# Reading an Interface, Edit by Edit: A Nanobody Against an ArsR-Family Regulator

The target is a transcriptional regulator of the ArsR family from Listeria grayi, and the binder is a nanobody (VHH). Residues are numbered sequentially along each chain.

Target: MNENELRLKLIHAFSNPIRIQILELLKVEPLSVGEIVTQVKGTQSNISQHLACLRGCGLVEKENIGKFVYYKITNDKIKTMLALLDGIVADIHTDLETCEYDID

Starting nanobody, the first parent sequence: QVKLQESGGGLVQPGGSLRLSCASSVPLSNFLYLGWYRQAPGKQRELVAGIGKIGLTDYADSVKGRFTISRDDAKNTVFLQMNSLTTEDTAVYYCNAIRYRRHENYDYWGQGTQVTVSS

Structure prediction before any mutation:
């Protein structure tokens, strides 16, 4: 897989409403699965599947504390990228709200 | 400096109850996780109960239904209510707290409080 294909795969890992919400929660501190489930709309099974996806892509890692499983973001660049996306959204939000980018 | 201080241990008869307290020198919101562990003579320290930041709890199988962990953030205190005690609950009980800072977990432990269940 070349660099362009890897970059697109990374973008697709972010391109899901549940996975984005999980990453936003994890920007501050590690959270247990139970804590994530209370703050993200979805079943525990669905949220666990998204966490497995994020972990499999290297975006989060897990740790056992007591009987709980905690997740955290592995790389501060991920947090920086999320903040940059927020800034871009703020700059272009009017066009973004009305844009039609589906060409196929 | 984070300091944890346990209290409430003592001697109790089988079937009796005790309530342990763990006072924190900092707000409990500083911690990802707060727990009670115990160590009987000649045994390894084992998890008894844990409580997360939003109040989710876990328990060792041996204490489920008999012990209750709780937290009072206004008092910076974690509690362990122990009911239906047996001689197998005799141990030193330790308060544990996990703080996340600068991408690392830091463990804090109290000095322990003795619980003795004896006729």

All structures and binding outcomes here are computed by a structure prediction model, not measured.

## Trial 1: positions 51, 54, 59 (CDR2) and 100 (CDR3)

Q: Real talk, are I51L, I54S, Y59R and Y100V together bad news for binding?

A: Yes, binding is predicted to suffer, so the parent sequence stays. In the parent, I54 rests on target E35 and T38, Y100 covers target E29 and P30, Y59's backbone hydrogen-bonds to target K67, and I51 only grazes target F68. The model finds no reliable placement for the variant. Smaller side chains at 54 and 100 may give up contact, but the four edits can't be separated.

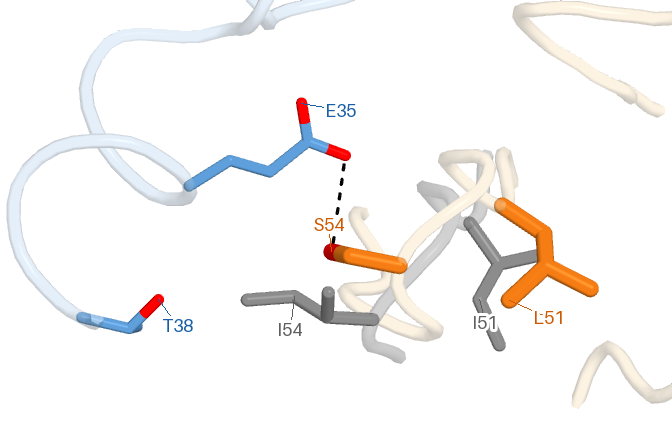
Close-up of I51L and I54S, with the old side chains gray, the new ones orange and target residues E35 and T38 blue. Each close-up shows one of several predicted models, with close polar atoms joined by dashes; the discussion ignores those that don't recur across predictions.

## Trial 2: positions 51, 53, 58 (CDR2) and 105 (CDR3)

Q: Would I51D, K53R, D58S and N105T help or hurt the interaction with the target?

A: Hurt, and by a large predicted margin; the parent sequence is unchanged. K53 forms a salt bridge with target E29, and its backbone hydrogen-bonds to target E35. D58's side chain hydrogen-bonds to the backbone of target K67, and N105 hydrogen-bonds to target E63. The variant's new contacts can't be read with confidence. One likely factor is that S58 lacks the negative charge that suits K67.

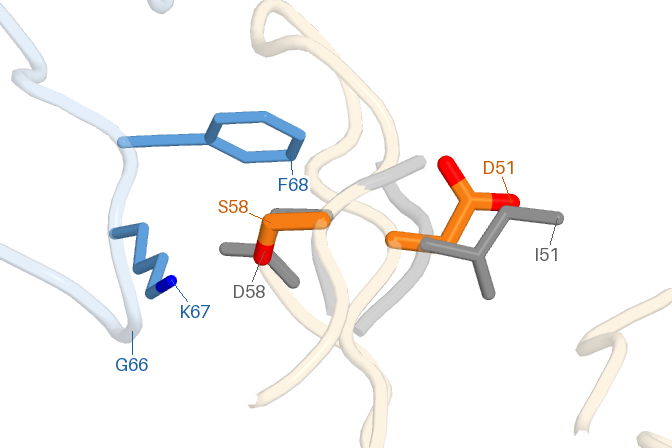
Close-up of I51D and D58S, laid onto the earlier design's pose, with target residues G66, K67 and F68.

## Trial 3: position 56 (CDR2)

Q: For binding to the target, is the L56Y variant an upgrade or a downgrade?

A: A downgrade, by prediction, and the parent sequence holds its place. L56 sits against target G34 and E35. With Y56 the model no longer commits to a binding arrangement. This edit is alone, so the loss belongs to it; tyrosine is probably too bulky for this spot.

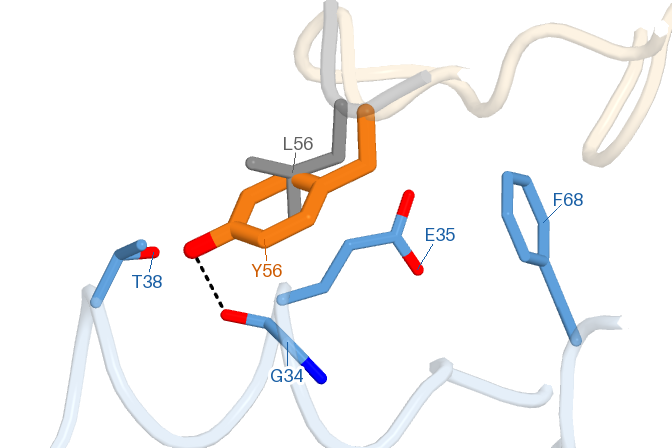
Close-up of L56Y, with target residues G34, E35, T38 and F68.

## Trial 4: positions 33 (CDR1) and 103 (CDR3)

Q: Real talk, are Y33D and H103Y bad news for binding?

A: Yes, binding is predicted to suffer badly, and the parent sequence remains. Y33 lies against target I65, G66 and F68, while H103 touches and hydrogen-bonds to target D76. No dependable pose emerges for the pair. D33 swaps an aromatic ring for a charge beside apolar I65 and F68, a plausible cause, though H103Y may share the blame.

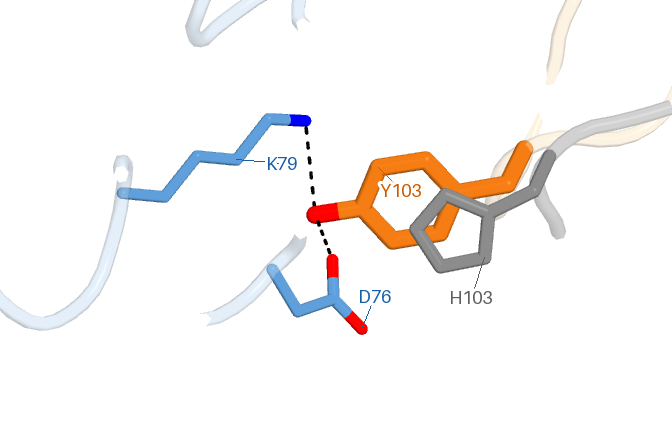
Close-up of H103Y, with target residues D76 and K79.

## Trial 5: positions 33 (CDR1) and 100 (CDR3)

Q: Would Y33T and Y100F help or hurt the interaction with the target?

A: Hurt, again by a wide predicted margin, so the parent sequence carries on. Y33 covers target I65, G66 and F68; Y100 covers target E29 and P30. The variant's pose is too uncertain to interpret. Threonine offers much less surface than tyrosine at 33, whereas F100 loses only a hydroxyl, but the test doesn't divide the damage between them.

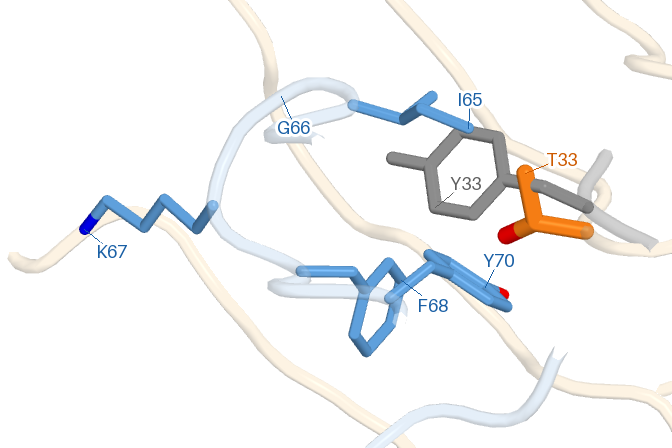
Close-up of Y33T, with target residues I65, G66, K67, F68 and Y70.

## Trial 6: positions 52 and 54 (CDR2)

Q: For binding to the target, is the G52W, I54K variant an upgrade or a downgrade?

A: A steep downgrade, the model predicts; the parent sequence is kept. G52 makes only slight contact with target E35, F68 and Y70, and I54 rests on target E35 and T38. The modelled complex loses its clear binding position. Tryptophan is probably too large where glycine sits so close to the target, though K54 is not cleared.

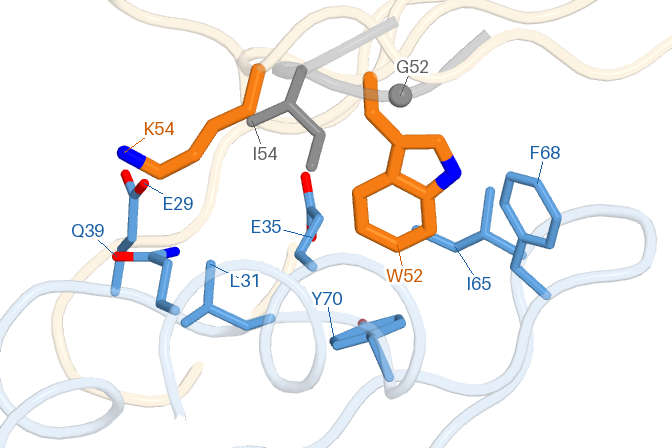
Close-up of G52W and I54K, with target residues E29, L31, E35, Q39, I65, F68 and Y70.

## Trial 7: positions 56 and 58 (CDR2)

Q: Real talk, are L56Y and D58K bad news for binding?

A: Yes, binding is predicted to drop sharply, and the parent sequence stands. L56 meets target G34 and E35; D58 contacts target K67 and F68 and hydrogen-bonds to K67's backbone. The new pose is unclear. L56Y alone was predicted to do less damage against this same parent, which suggests that K58 adds harm, probably by setting like charge beside K67.

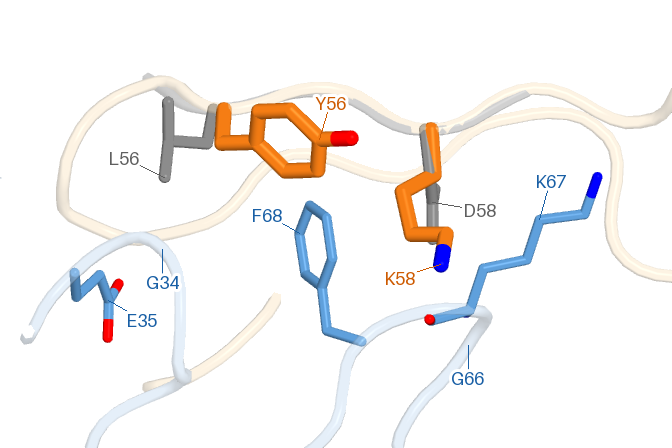
Close-up of L56Y and D58K, laid onto the earlier design's pose, with target residues G34, E35, G66, K67 and F68.

## Trial 8: positions 52 (CDR2) and 100 (CDR3)

Q: Would G52Y and Y100Q help or hurt the interaction with the target?

A: Hurt, with a large predicted loss; the parent sequence is still the start. G52 lightly meets target E35, F68 and Y70, and Y100 lies on target E29 and P30. The model can't place the variant convincingly. Added bulk at 52 and a lost ring at 100 are both reasonable suspects, and nothing here separates them.

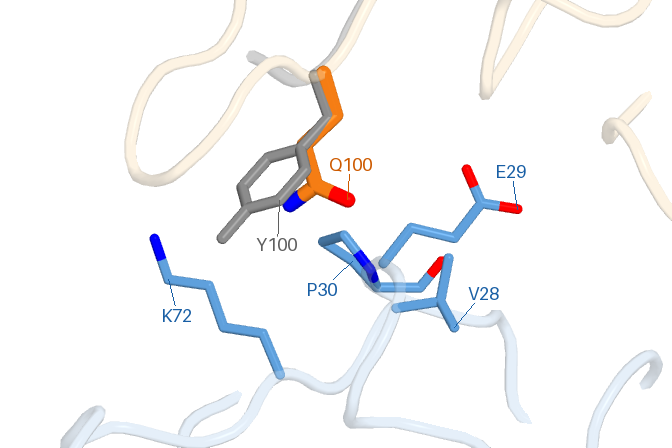
Close-up of Y100Q, laid onto the earlier design's pose, with target residues V28, E29, P30 and K72.

## Trial 9: positions 32 (CDR1) and 54 (CDR2)

Q: For binding to the target, is the L32I, I54R variant an upgrade or a downgrade?

A: An upgrade, by prediction, and it becomes the new parent sequence. I32 keeps L32's contacts with target E29 and P30 and its backbone hydrogen bond to target Y70, and now also touches Y70's side of the interface more fully. R54 stays on target E35 but trades T38 for Q39. K53 gains contact with target E29. R54's positive charge probably suits E35, though the two edits share the credit.

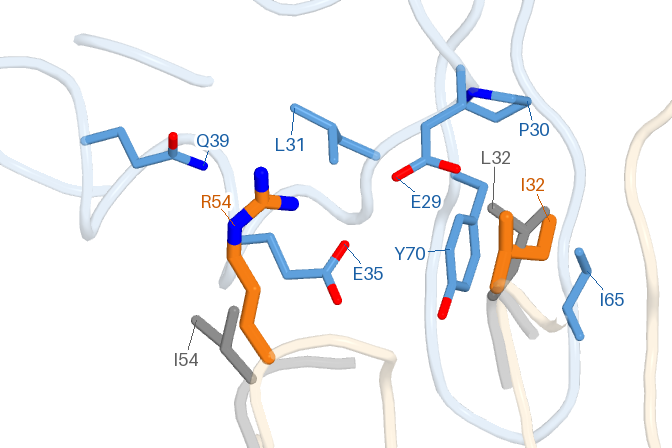
Close-up of L32I and I54R, with target residues E29, P30, L31, E35, Q39, I65 and Y70.

## Trial 10: positions 52, 54, 58 (CDR2) and 98 (CDR3)

Q: Real talk, are G52A, R54F, D58E and I98V bad news for binding?

A: No, good news: binding is predicted to rise, and this variant becomes the parent sequence. A52 now rests on target E35 and F68. F54 swaps target Q39 for L31, keeps E35 and adds a backbone hydrogen bond to it. E58's side chain hydrogen-bonds to the backbone of target K67 and F68, and V98 still meets target I65. I32 also reaches I65, and Y33 reaches Y70, while D61's salt bridge with K67 disappears. Extra apolar contact may outweigh that loss; the edits share the credit.

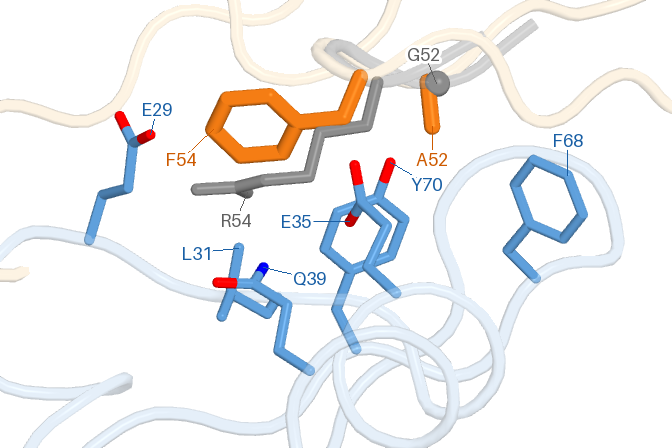
Close-up of G52A and R54F, with target residues E29, L31, E35, Q39, F68 and Y70.

## Trial 11: position 32 (CDR1)

Q: Would I32M help or hurt the interaction with the target?

A: Hurt, the model predicts, so the parent sequence stays. M32 keeps I32's contacts with target P30, I65 and Y70, and the backbone hydrogen bond to Y70, but loses touch with target E29. That lost contact may contribute, yet so small a change doesn't fully explain the result.

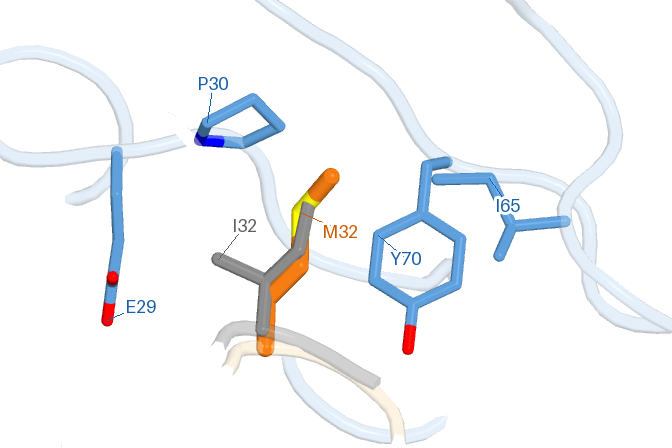
Close-up of I32M, with target residues E29, P30, I65 and Y70.

## Trial 12: positions 32 (CDR1), 56, 59 (CDR2) and 100 (CDR3)

Q: For binding to the target, is the I32T, L56M, Y59R, Y100N variant an upgrade or a downgrade?

A: A severe downgrade, by prediction; the parent sequence is retained. I32 touches target E29, P30, I65 and Y70, L56 touches G34 and F68, Y100 covers E29 and P30, and Y59 just brushes K67. The variant's own contacts remain unresolved. Smaller, more polar side chains at 32 and 100 probably cover the target less well, but four edits moved together.

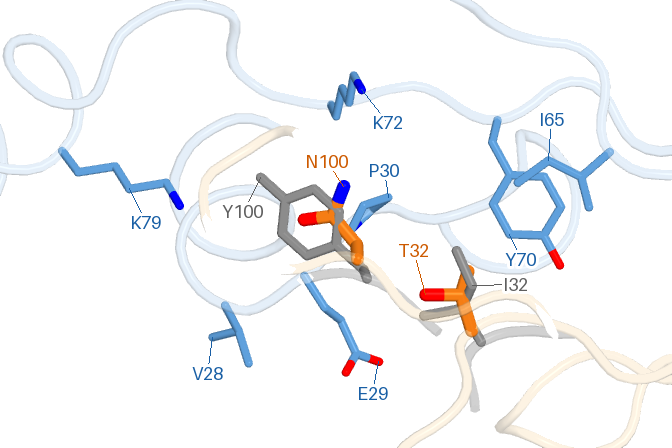
Close-up of I32T and Y100N, with target residues V28, E29, P30, I65, Y70, K72 and K79.

## Trial 13: position 98 (CDR3)

Q: Real talk, is V98Q bad news for binding?

A: Yes, binding is predicted to suffer, and the parent sequence is unchanged. Q98 still touches target I65, as V98 does, but I32 loses its own contact with that residue. Polar glutamine is likely a poorer partner for apolar I65. The edit stands alone, so the loss is its own.

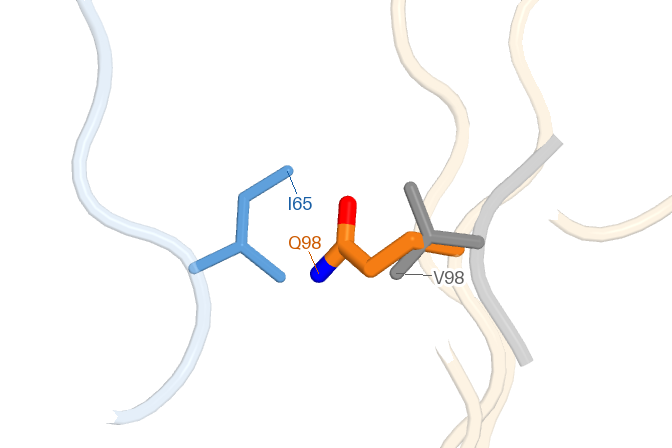
Close-up of V98Q, with target residue I65.

## Trial 14: position 56 (CDR2)

Q: Would L56P help or hurt the interaction with the target?

A: Help, by prediction, and the variant becomes the parent sequence. P56 keeps L56's contacts with target G34 and F68 and adds E35, while H103 no longer packs against target D76. A compact, apolar side chain seems to suit this spot. With no other edit present, the gain belongs to L56P.

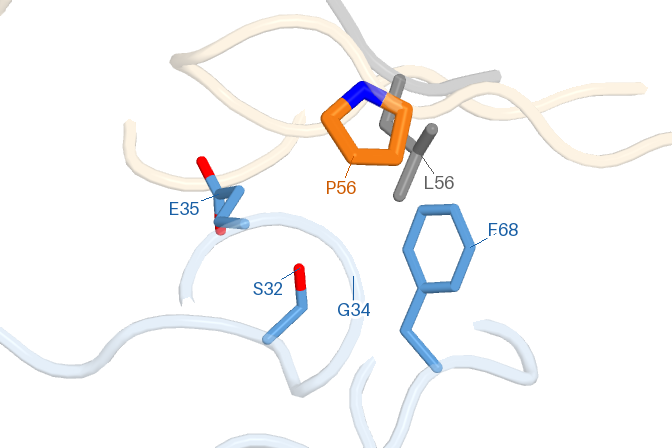
Close-up of L56P, with target residues S32, G34, E35 and F68.

## Trial 15: positions 32 (CDR1), 54, 57 (CDR2) and 100 (CDR3)

Q: For binding to the target, is the I32T, F54Y, T57H, Y100F variant an upgrade or a downgrade?

A: A downgrade, and a large one by prediction, so the parent sequence persists. I32 spans target E29, P30, I65 and Y70; F54 meets L31 and E35; Y100 covers E29 and P30; T57 only skims F68. No trustworthy pose replaces these contacts. T32 offers less apolar surface, a possible cause among four.

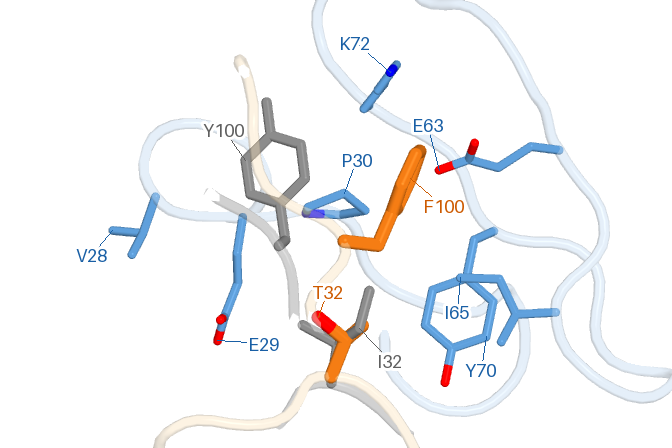
Close-up of I32T and Y100F, laid onto the earlier design's pose, with target residues V28, E29, P30, E63, I65, Y70 and K72.

## Trial 16: positions 32 (CDR1), 52 (CDR2), 98 and 100 (CDR3)

Q: Real talk, are I32Q, A52T, V98T and Y100G bad news for binding?

A: Yes, binding is predicted to fall steeply, and the parent sequence stays. I32 touches target E29, P30, I65 and Y70; A52 touches E35 and F68; V98 meets I65; Y100 covers E29 and P30. The variant's placement is uncertain. Polar or missing side chains probably weaken this largely apolar patch, with the shares unknown.

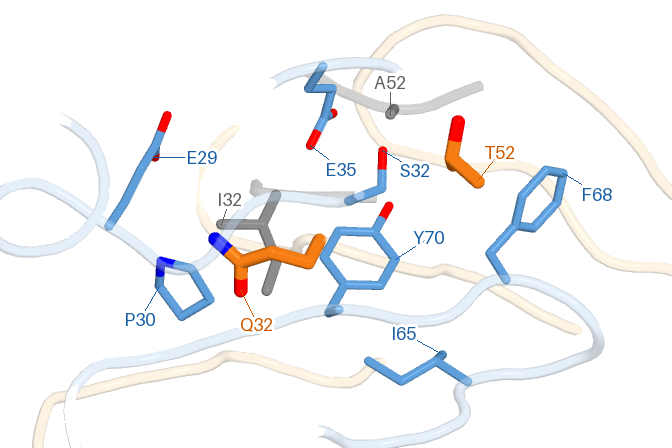
Close-up of I32Q and A52T, with target residues E29, P30, S32, E35, I65, F68 and Y70.

## The overall best

The variant from trial 14 finishes on top, predicted to bind far better than the start. It carries L32I, G52A, I54F, L56P, D58E and I98V.

Final nanobody: QVKLQESGGGLVQPGGSLRLSCASSVPLSNFIYLGWYRQAPGKQRELVAGIAKFGPTEYADSVKGRFTISRDDAKNTVFLQMNSLTTEDTAVYYCNAVRYRRHENYDYWGQGTQVTVSS

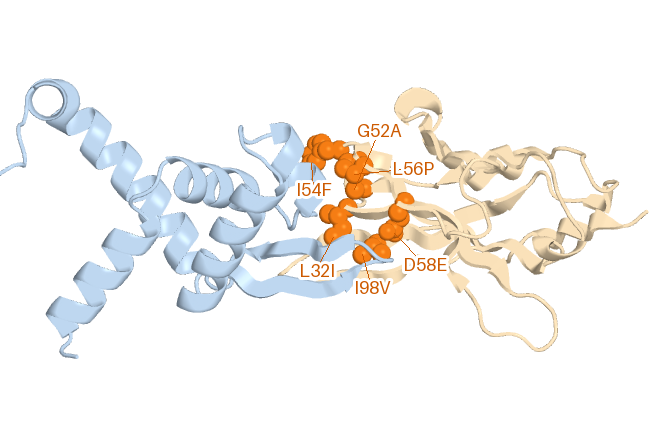
The whole final complex, with the target pale blue, the binder pale orange and the side chains that differ from the start as orange spheres.

## What this target wants from a binder

The predictions favor apolar side chains facing target I65, F68 and Y70. At binder position 32, isoleucine does better than methionine; threonine and glutamine appear only in losing groups. Position 98 favors valine over glutamine. Position 33 seems to want its tyrosine, since aspartate and threonine both sit in losing pairs.

CDR2 needs careful sizing. Position 56 favors proline over leucine, and leucine over tyrosine. Position 52 seems to want something small: alanine is in a winning set, while tryptophan, tyrosine and even threonine are in losing ones. Position 54 accepts arginine, then phenylalanine, in winning sets, so no single chemistry explains it.

Charge matters around target K67 and E29. An acidic residue at 58 looks best, with glutamate in a winning set and lysine or serine in losing ones. K53 pairs with E29 and is worth keeping. Avoid arginine at 59, near K67, though it was never tested alone.

Y100 covers E29 and P30, and every group that replaces it loses, but none isolates it. H103 and N105, which hydrogen-bond to target D76 and E63, are also safer kept, with the same doubt.